Biochemist: The target is a bacterial methyltransferase domain-containing protein: MCTGDVRDYYDTRAPEYDEWYLGLGKFAQRVRPGWDEDLQALEHAIAALPPAKTLDLACGTGYLTRHLRGAITGLDQSERMLAIAAGRIAEARARFVQGDALAAPFPDGSFERVFSGHFYGHLDPAQRARFVAQARRLAPELVVVDSAVRADHDREECQQRVLNDRSSFRVYKRFFDAHELAEELGGGTVLHEGPWFVMAAS

The starting design is a 79-residue minibinder: MLTNNQKERIIMKEFKKEAEKKIKSFDDLVKIVKKLLKEGKIPKPTKDVFSLMAAVAKILFGKIEFDPDDPEYKEIVKD

Co-folded model of the target and the binder:
Amino acid sequence: MCTGDVRDYYDTRAPEYDEWYLGLGKFAQRVRPGWDEDLQALEHAIAALPPAKTLDLACGTGYLTRHLRGAITGLDQSERMLAIAAGRIAEARARFVQGDALAAPFPDGSFERVFSGHFYGHLDPAQRARFVAQARRLAPELVVVDSAVRADHDREECQQRVLNDRSSFRVYKRFFDAHELAEELGGGTVLHEGPWFVMAAS
Amino acid sequence: MLTNNQKERIIMKEFKKEAEKKIKSFDDLVKIVKKLLKEGKIPKPTKDVFSLMAAVAKILFGKIEFDPDDPEYKEIVKD
Repeated sequence: MCTGDVRDYYDTRAPEYDEWYLGLGKFAQRVRPGWDEDLQALEHAIAALPPAKTLDLACGTGYLTRHLRGAITGLDQSERMLAIAAGRIAEARARFVQGDALAAPFPDGSFERVFSGHFYGHLDPAQRARFVAQARRLAPELVVVDSAVRADHDREECQQRVLNDRSSFRVYKRFFDAHELAEELGGGTVLHEGPWFVMAAS
Repeated sequence: MLTNNQKERIIMKEFKKEAEKKIKSFDDLVKIVKKLLKEGKIPKPTKDVFSLMAAVAKILFGKIEFDPDDPEYKEIVKD
């Protein structure tokens, strides 16, 4: 069964979450050819987005959020993730709100852009439909970053994740072809297509 | 020359080693970073990377009262 308390997982993972991006901790021993180059290219693609009033749904530690230009509101269920994001990104640039990324507490049309990184791939089909519908209600532009499908794993997995404190969680993860992601968002545009990361907008 | 991601990786790797001794104040964090800089083990952190270290330390070890106006802090970070 690939379910669990997602909030507990991310609260526990928060102080080690960026080790995934940085290749530290348990990720230091993984062979990830081209990871740094692809991450840098992804970060450049995010920074190339025109400045906009952006809602970052499930913003996590703000690792990708920090590259957005314009005013930022970050939403996440994990107070620990938000504490890290607030430490990373200057208060003049961003505010952070605790809440459910699938039930964001904002009026229709409140933002120019919805952005979300590495969240969409953890959703089941009904949740993905709800995510897209909510994003369109909140803003005219939706941008999603997620993990690229690769030959060395299934397109969908139930992953066992063991954290530094030895706690264990089962986490659903889907990987994406960039063009399939763009179609799911509403027939938009591929903004980044790398070996590890994909980014699409609608 | 090191990219920003490579610099952050080096800093966070060395910080994790030093954090074994528990960090209970902003002054403790500043001292750790000064030591690592003096030993040549890390490049000078940006304000964002330092704030990341502070946030992680607060979660792991308790309340850290961040003082952005501390002159020793200002000497050890870059814009």

Where do they meet?

Structural biologist: Binder helix 1 lies against target Leu22 and Leu24, among charged residues including Glu19, Asp36, Arg66 and Arg88. Binder helix 3 covers target Pro15, Arg80, Ile84 and Gly87. All structures and binding outcomes here are computed, not measured.

Biochemist: Binder Arg9 salt-bridges target Asp36, hydrogen-bonds to the Leu22 backbone and touches both leucines; binder Ala55 meets target Ile84. Does p.Arg9His with p.Ala55Ser strengthen or weaken the complex?

Structural biologist: Weakens it, by prediction. His9 keeps the hydrogen bond but loses the salt bridge and Leu22 packing, while Ser55 still meets Ile84. The missing charge may matter, though either edit could contribute.

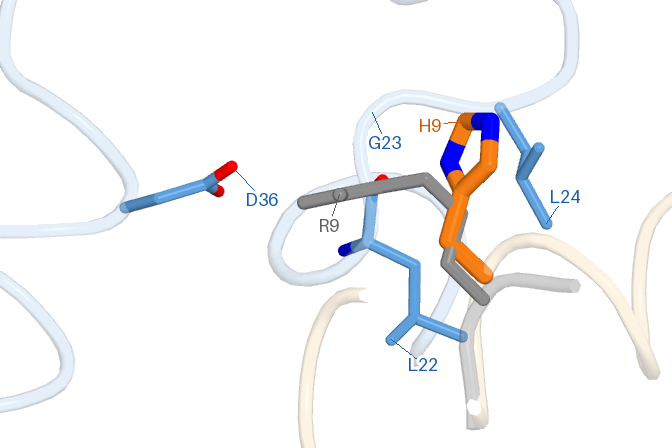
p.Arg9His near target Leu22, Leu24 and Asp36, with old side chains gray, new ones orange and target residues blue. Each close-up shows one of several predicted models, with close polar atoms joined by dashes; a bond that most other predictions lack is treated as absent in the text.

Biochemist: Is p.Arg9Val alone, replacing that same arginine, a gain or a loss?

Structural biologist: Seemingly a loss; the prediction finds no reliable placement. Valine is short and uncharged, so presumably cannot reach or pair with target Asp36.

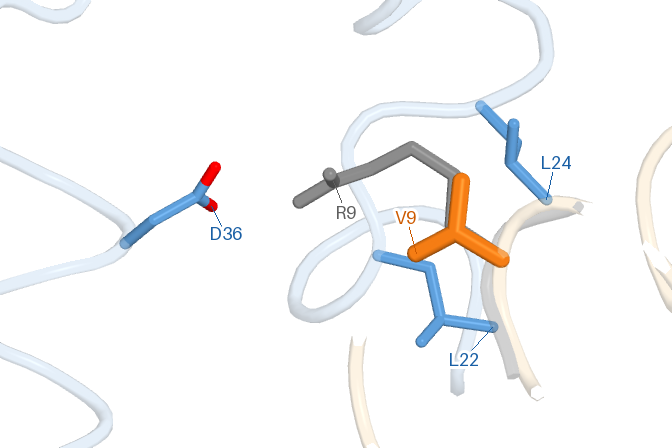
p.Arg9Val near target Leu22, Leu24 and Asp36.

Biochemist: Binder Ser51 touches target Gly87, and binder Ile59 nestles against target Pro15, Arg80 and Ile84. Will p.Ser51Thr with p.Ile59Trp engage the target more strongly?

Structural biologist: No, far less strongly in the model, and the docking becomes uncertain. Tryptophan may be too bulky, but threonine is not cleared.

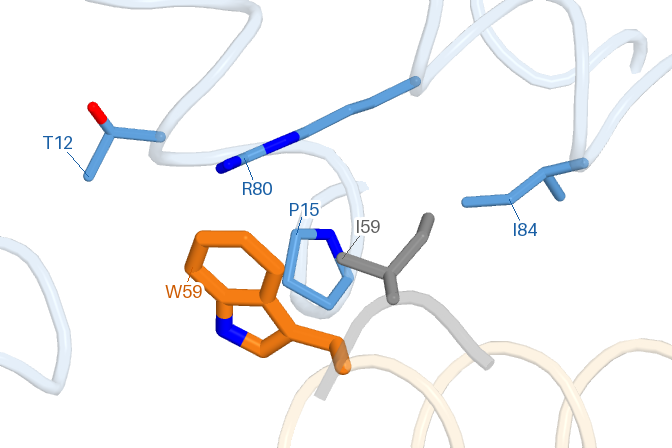
p.Ile59Trp near target Pro15, Arg80 and Ile84.

Biochemist: Binder Leu52 rests on target Arg88, and binder Ala55 on target Ile84. With p.Leu52Glu and p.Ala55Tyr, do we lose affinity?

Structural biologist: Yes, predicted affinity falls sharply, with no dependable arrangement. Glutamate could pair with arginine but sacrifices hydrophobic surface, and tyrosine may crowd the helices apart.

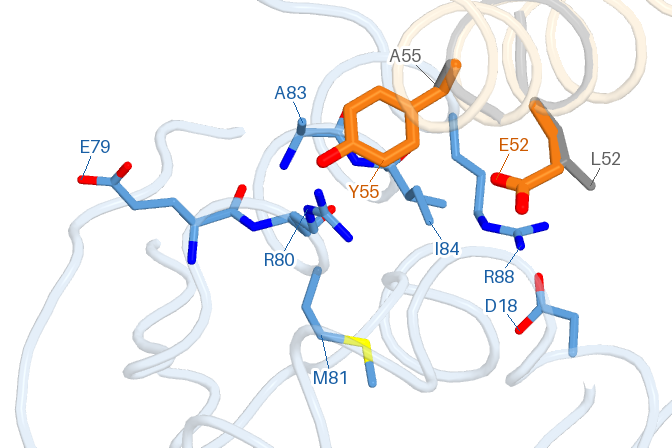
p.Ala55Tyr and p.Leu52Glu laid onto the earlier design's pose, near target Ile84 and Arg88.

Biochemist: Is p.Ile59Val, against target Pro15, Arg80 and Ile84, tolerated without loss of affinity?

Structural biologist: Yes, and predicted affinity even improves, making this the running best. Val59 keeps all three partners and adds a backbone hydrogen bond to Arg80, although binder Ala55 eases off Ile84. One carbon fewer probably lets the helix settle better.

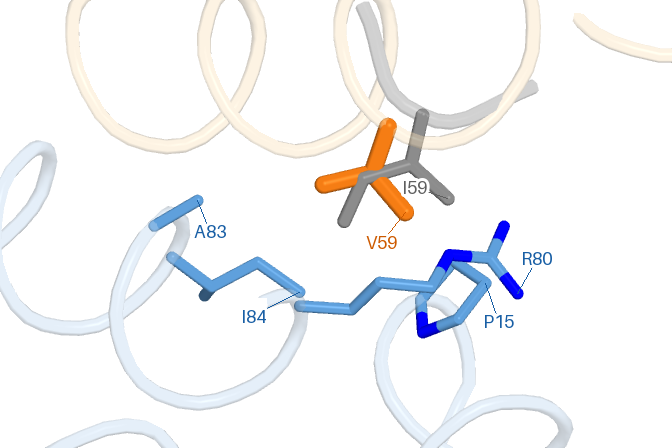
p.Ile59Val near target Pro15, Arg80 and Ile84.

Biochemist: Binder Lys16 touches and salt-bridges target Glu19, and Val59 sits as described. Does p.Lys16His with p.Val59Phe strengthen or weaken the complex?

Structural biologist: Weakens it greatly in the prediction, leaving the binder's position unclear. Histidine is mostly neutral, and phenylalanine may overfill a space that suits valine.

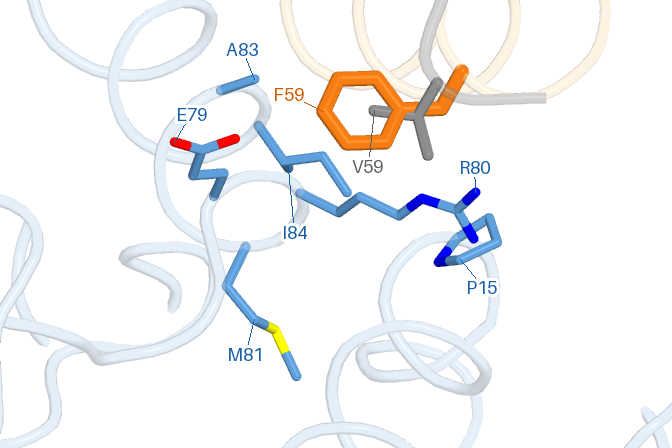
p.Val59Phe near target Pro15, Arg80 and Ile84.

Biochemist: Binder Val56 contacts target Pro15 and Ile84. Is p.Val56Tyr a gain or a loss?

Structural biologist: Seemingly neither; a computed wash, so valine stays. Tyr56 keeps both contacts and hydrogen-bonds to target Asp18, while helix 1 trades some packing for a hydrogen bond. There is apparently room for a ring here.

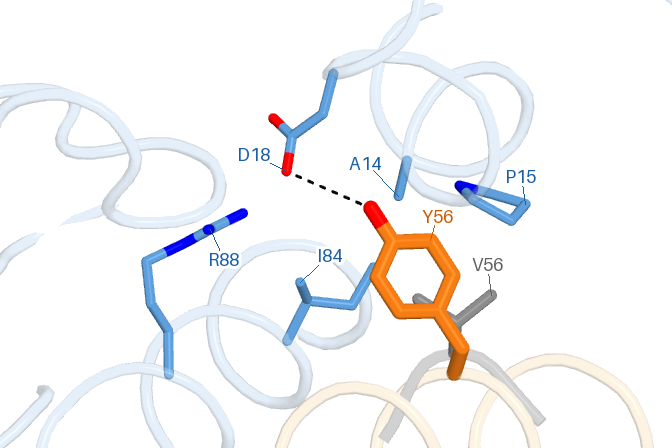
p.Val56Tyr near target Pro15, Asp18 and Ile84.

Biochemist: Binder Ala55 now only grazes target Ala83, Ile84 and Gly87, beside Val59 and its bond to target Arg80. Will p.Ala55Lys with p.Val59Ile engage more strongly?

Structural biologist: No, far less strongly by prediction, with no convincing docking. This amounts to the starting design plus Lys55, which suggests that a long, charged side chain fits poorly against that close, nonpolar surface.

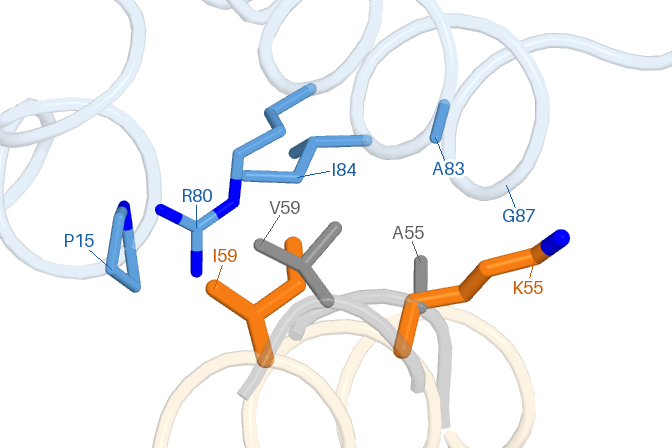
p.Val59Ile and p.Ala55Lys near target Arg80, Ala83, Ile84 and Gly87.

Biochemist: Binder Lys16 pairs with target Glu19, and binder Leu52 lies on target Arg88. With p.Lys16Gln and p.Leu52Arg, do we lose affinity?

Structural biologist: Yes, modelled affinity drops steeply and the placement is unreliable. Glutamine cannot form the salt bridge, and Arg52 would face another positive charge; either could be responsible.

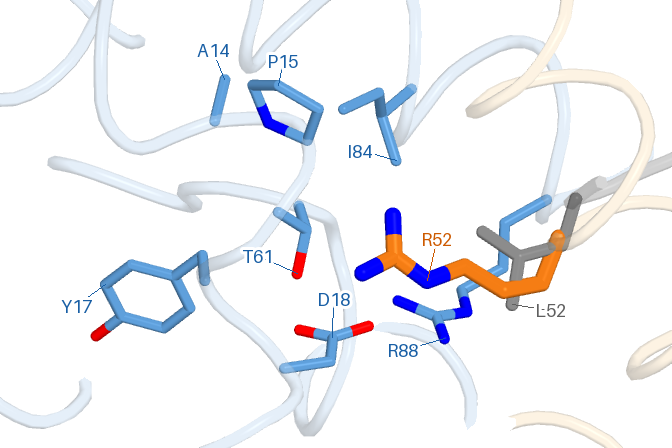
p.Leu52Arg near target Asp18, Ile84 and Arg88.

Biochemist: Binder Met12 touches target Leu22, and binder Lys13 touches target Leu24. Is p.Met12Tyr with p.Lys13Arg tolerated?

Structural biologist: Yes, and computed affinity improves, so both join Val59 in the running best. Tyr12 spreads across target Asp18, Leu22 and Leu24 and hydrogen-bonds to the Pro15 backbone, as Lys16 now does too. Arg13 stays on Leu24, while some packing elsewhere is lost. Tyrosine's broader reach is a plausible cause, but this trial does not isolate it.

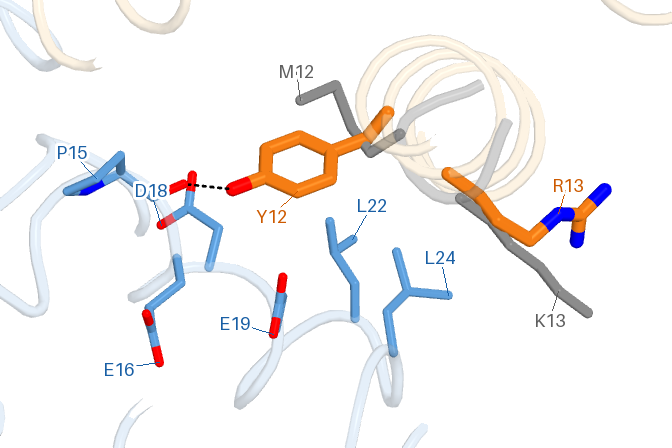
p.Met12Tyr and p.Lys13Arg near target Pro15, Asp18, Leu22 and Leu24.

Biochemist: Binder Ser51 now hydrogen-bonds to the target's Gly87 backbone, and binder Val56 touches target Ile84. Does p.Ser51Ala with p.Val56Ala strengthen or weaken the complex?

Structural biologist: Weakens it substantially, as modelled. Ala51 touches target Arg88 but lacks the bonding hydroxyl, and Ala56 makes no lasting contact. Binder Glu8 also loses its Arg88 salt bridge. Trimming both probably loosens helix 3.

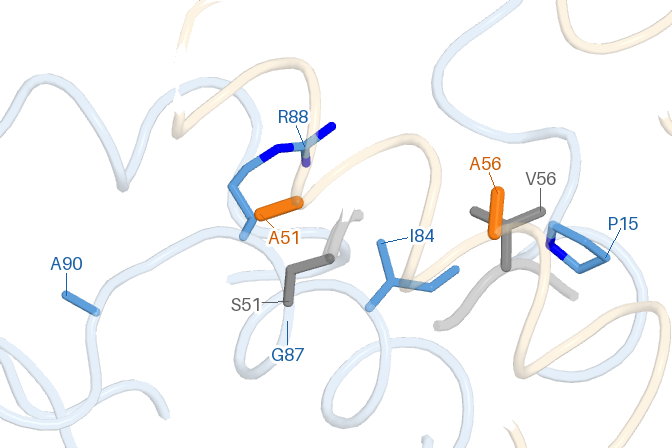
p.Ser51Ala and p.Val56Ala near target Ile84, Gly87 and Arg88.

Biochemist: Binder Val59 still contacts target Pro15, Arg80 and Ile84. Is p.Val59Ile alone a gain or a loss in this background?

Structural biologist: Seemingly a large loss, by prediction. Ile59 keeps those neighbors, and binder Ala55 regains target Ile84, but the backbone hydrogen bond to Arg80 disappears. Again, the extra carbon appears to hinder seating.

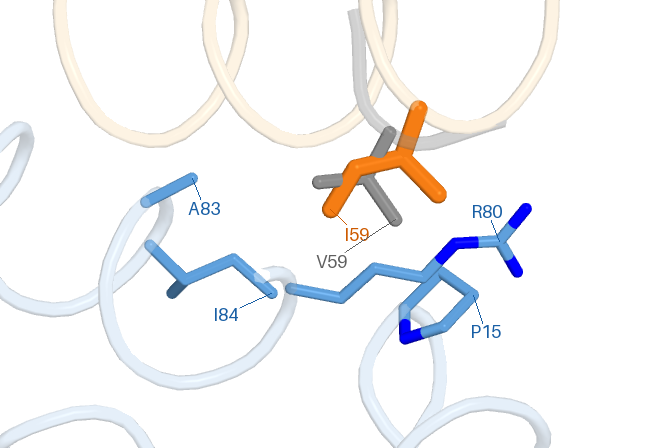
p.Val59Ile near target Pro15, Arg80 and Ile84.

Biochemist: Binder Glu8 salt-bridges target Arg66 and Arg88, though close to the like-charged Asp18; binder Arg9 holds target Asp36 and both leucines. Will p.Glu8Lys with p.Arg9Gln engage more strongly?

Structural biologist: No, far less strongly in the prediction, and the binder shifts. Lys8 takes over target Asp36 and the Leu22 backbone, Gln9 moves to target Ala28, and binder Tyr12 loses its bond to Pro15. The relocated positive charge may pull the helix out of register.

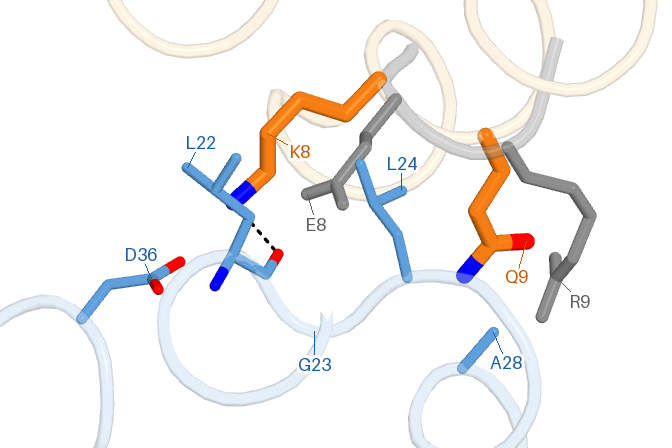
p.Glu8Lys and p.Arg9Gln near target Leu22, Ala28 and Asp36, with the old binder laid onto the new pose.

Biochemist: Binder Tyr12 bonds to target Pro15 and covers Asp18 and both leucines; binder Ala55 skims target Ala83, Ile84 and Gly87. With p.Tyr12Phe and p.Ala55Ile, do we lose affinity?

Structural biologist: Yes, predicted affinity falls heavily. Ile55 presses on all three neighbors, but Phe12 merely brushes Leu24, and binder Glu8 and Arg9 each lose a polar contact. The missing hydroxyl may unmoor the ring, or isoleucine may wedge the partners apart.

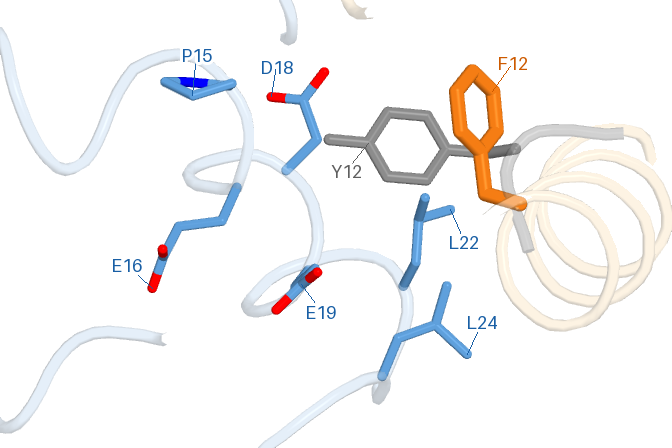
p.Tyr12Phe near target Pro15, Asp18, Leu22 and Leu24.

Biochemist: Binder Glu8 and Arg9 still bridge to target Arg66, Arg88 and Asp36. Is p.Glu8Ile with p.Arg9Val tolerated?

Structural biologist: No, much of the predicted affinity is lost. Both touch target Leu22, and Val9 also touches Leu24, but their salt bridges vanish and binder Tyr12 and Arg13 lose packing. Hydrophobic contact apparently cannot replace the charge pairs.

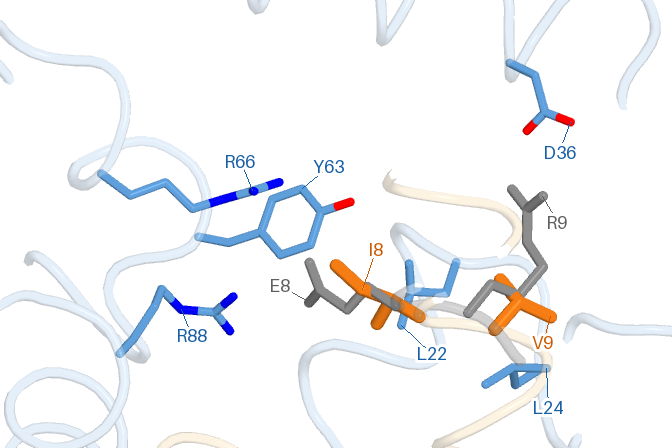
p.Arg9Val and p.Glu8Ile near target Leu22, Asp36, Arg66 and Arg88.

Biochemist: Binder Lys22, in a loop, has no lasting target contact, and binder Asp48 only skirts target Gly87 and Arg88. Does p.Lys22Glu with p.Asp48Glu strengthen or weaken the complex?

Structural biologist: Strengthens it, by prediction, and both are kept. Neither residue gains a contact, though binder Val56 returns to target Pro15. The contacts do not really explain this result.

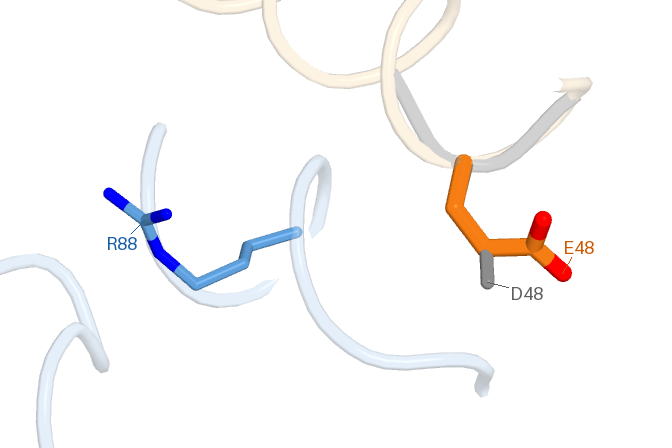
p.Asp48Glu near target Arg88.

Biochemist: Which design is best overall?

Structural biologist: That one, carrying p.Met12Tyr, p.Lys13Arg, p.Lys22Glu, p.Asp48Glu and p.Ile59Val. It is confidently placed and predicted to bind far better than the start: MLTNNQKERIIYREFKKEAEKEIKSFDDLVKIVKKLLKEGKIPKPTKEVFSLMAAVAKVLFGKIEFDPDDPEYKEIVKD

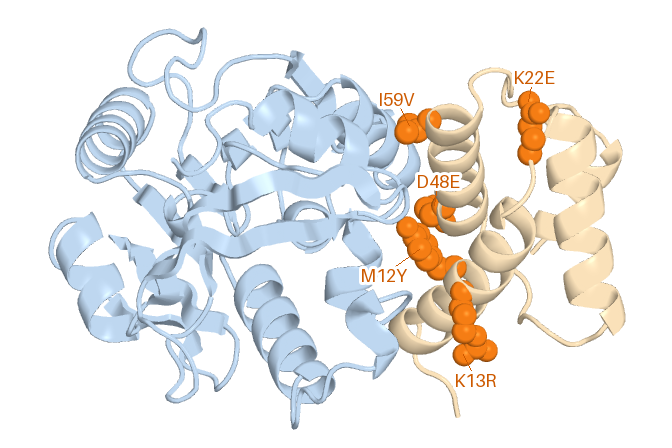
The final complex, with the target pale blue, the binder pale orange and side chains differing from the start as orange spheres.

Biochemist: What does this target want from a binder?

Structural biologist: On helix 1, the predictions favor matched charges: binder Glu8 for target Arg66 and Arg88, Arg9 for target Asp36, and Lys16 for target Glu19. Binder Asn5 hydrogen-bonds to target Glu43, while Tyr12 combines a ring over the target's leucines with a bond to Pro15, beside binder Arg13 on target Leu24.

On helix 3, they favor a close fit: binder Ser51 bonding to target Gly87, Leu52 on target Arg88, a small Ala55, and Val56, Val59 and Leu60 around target Pro15. Position 56 also accepts tyrosine, whereas 59 prefers valine even to isoleucine.

They argue against removing helix 1's charge pairs, charging position 52, or enlarging 55 or 59. The evidence is cleanest for positions 9 and 59, where single edits change the outcome; most of the rest comes from paired edits.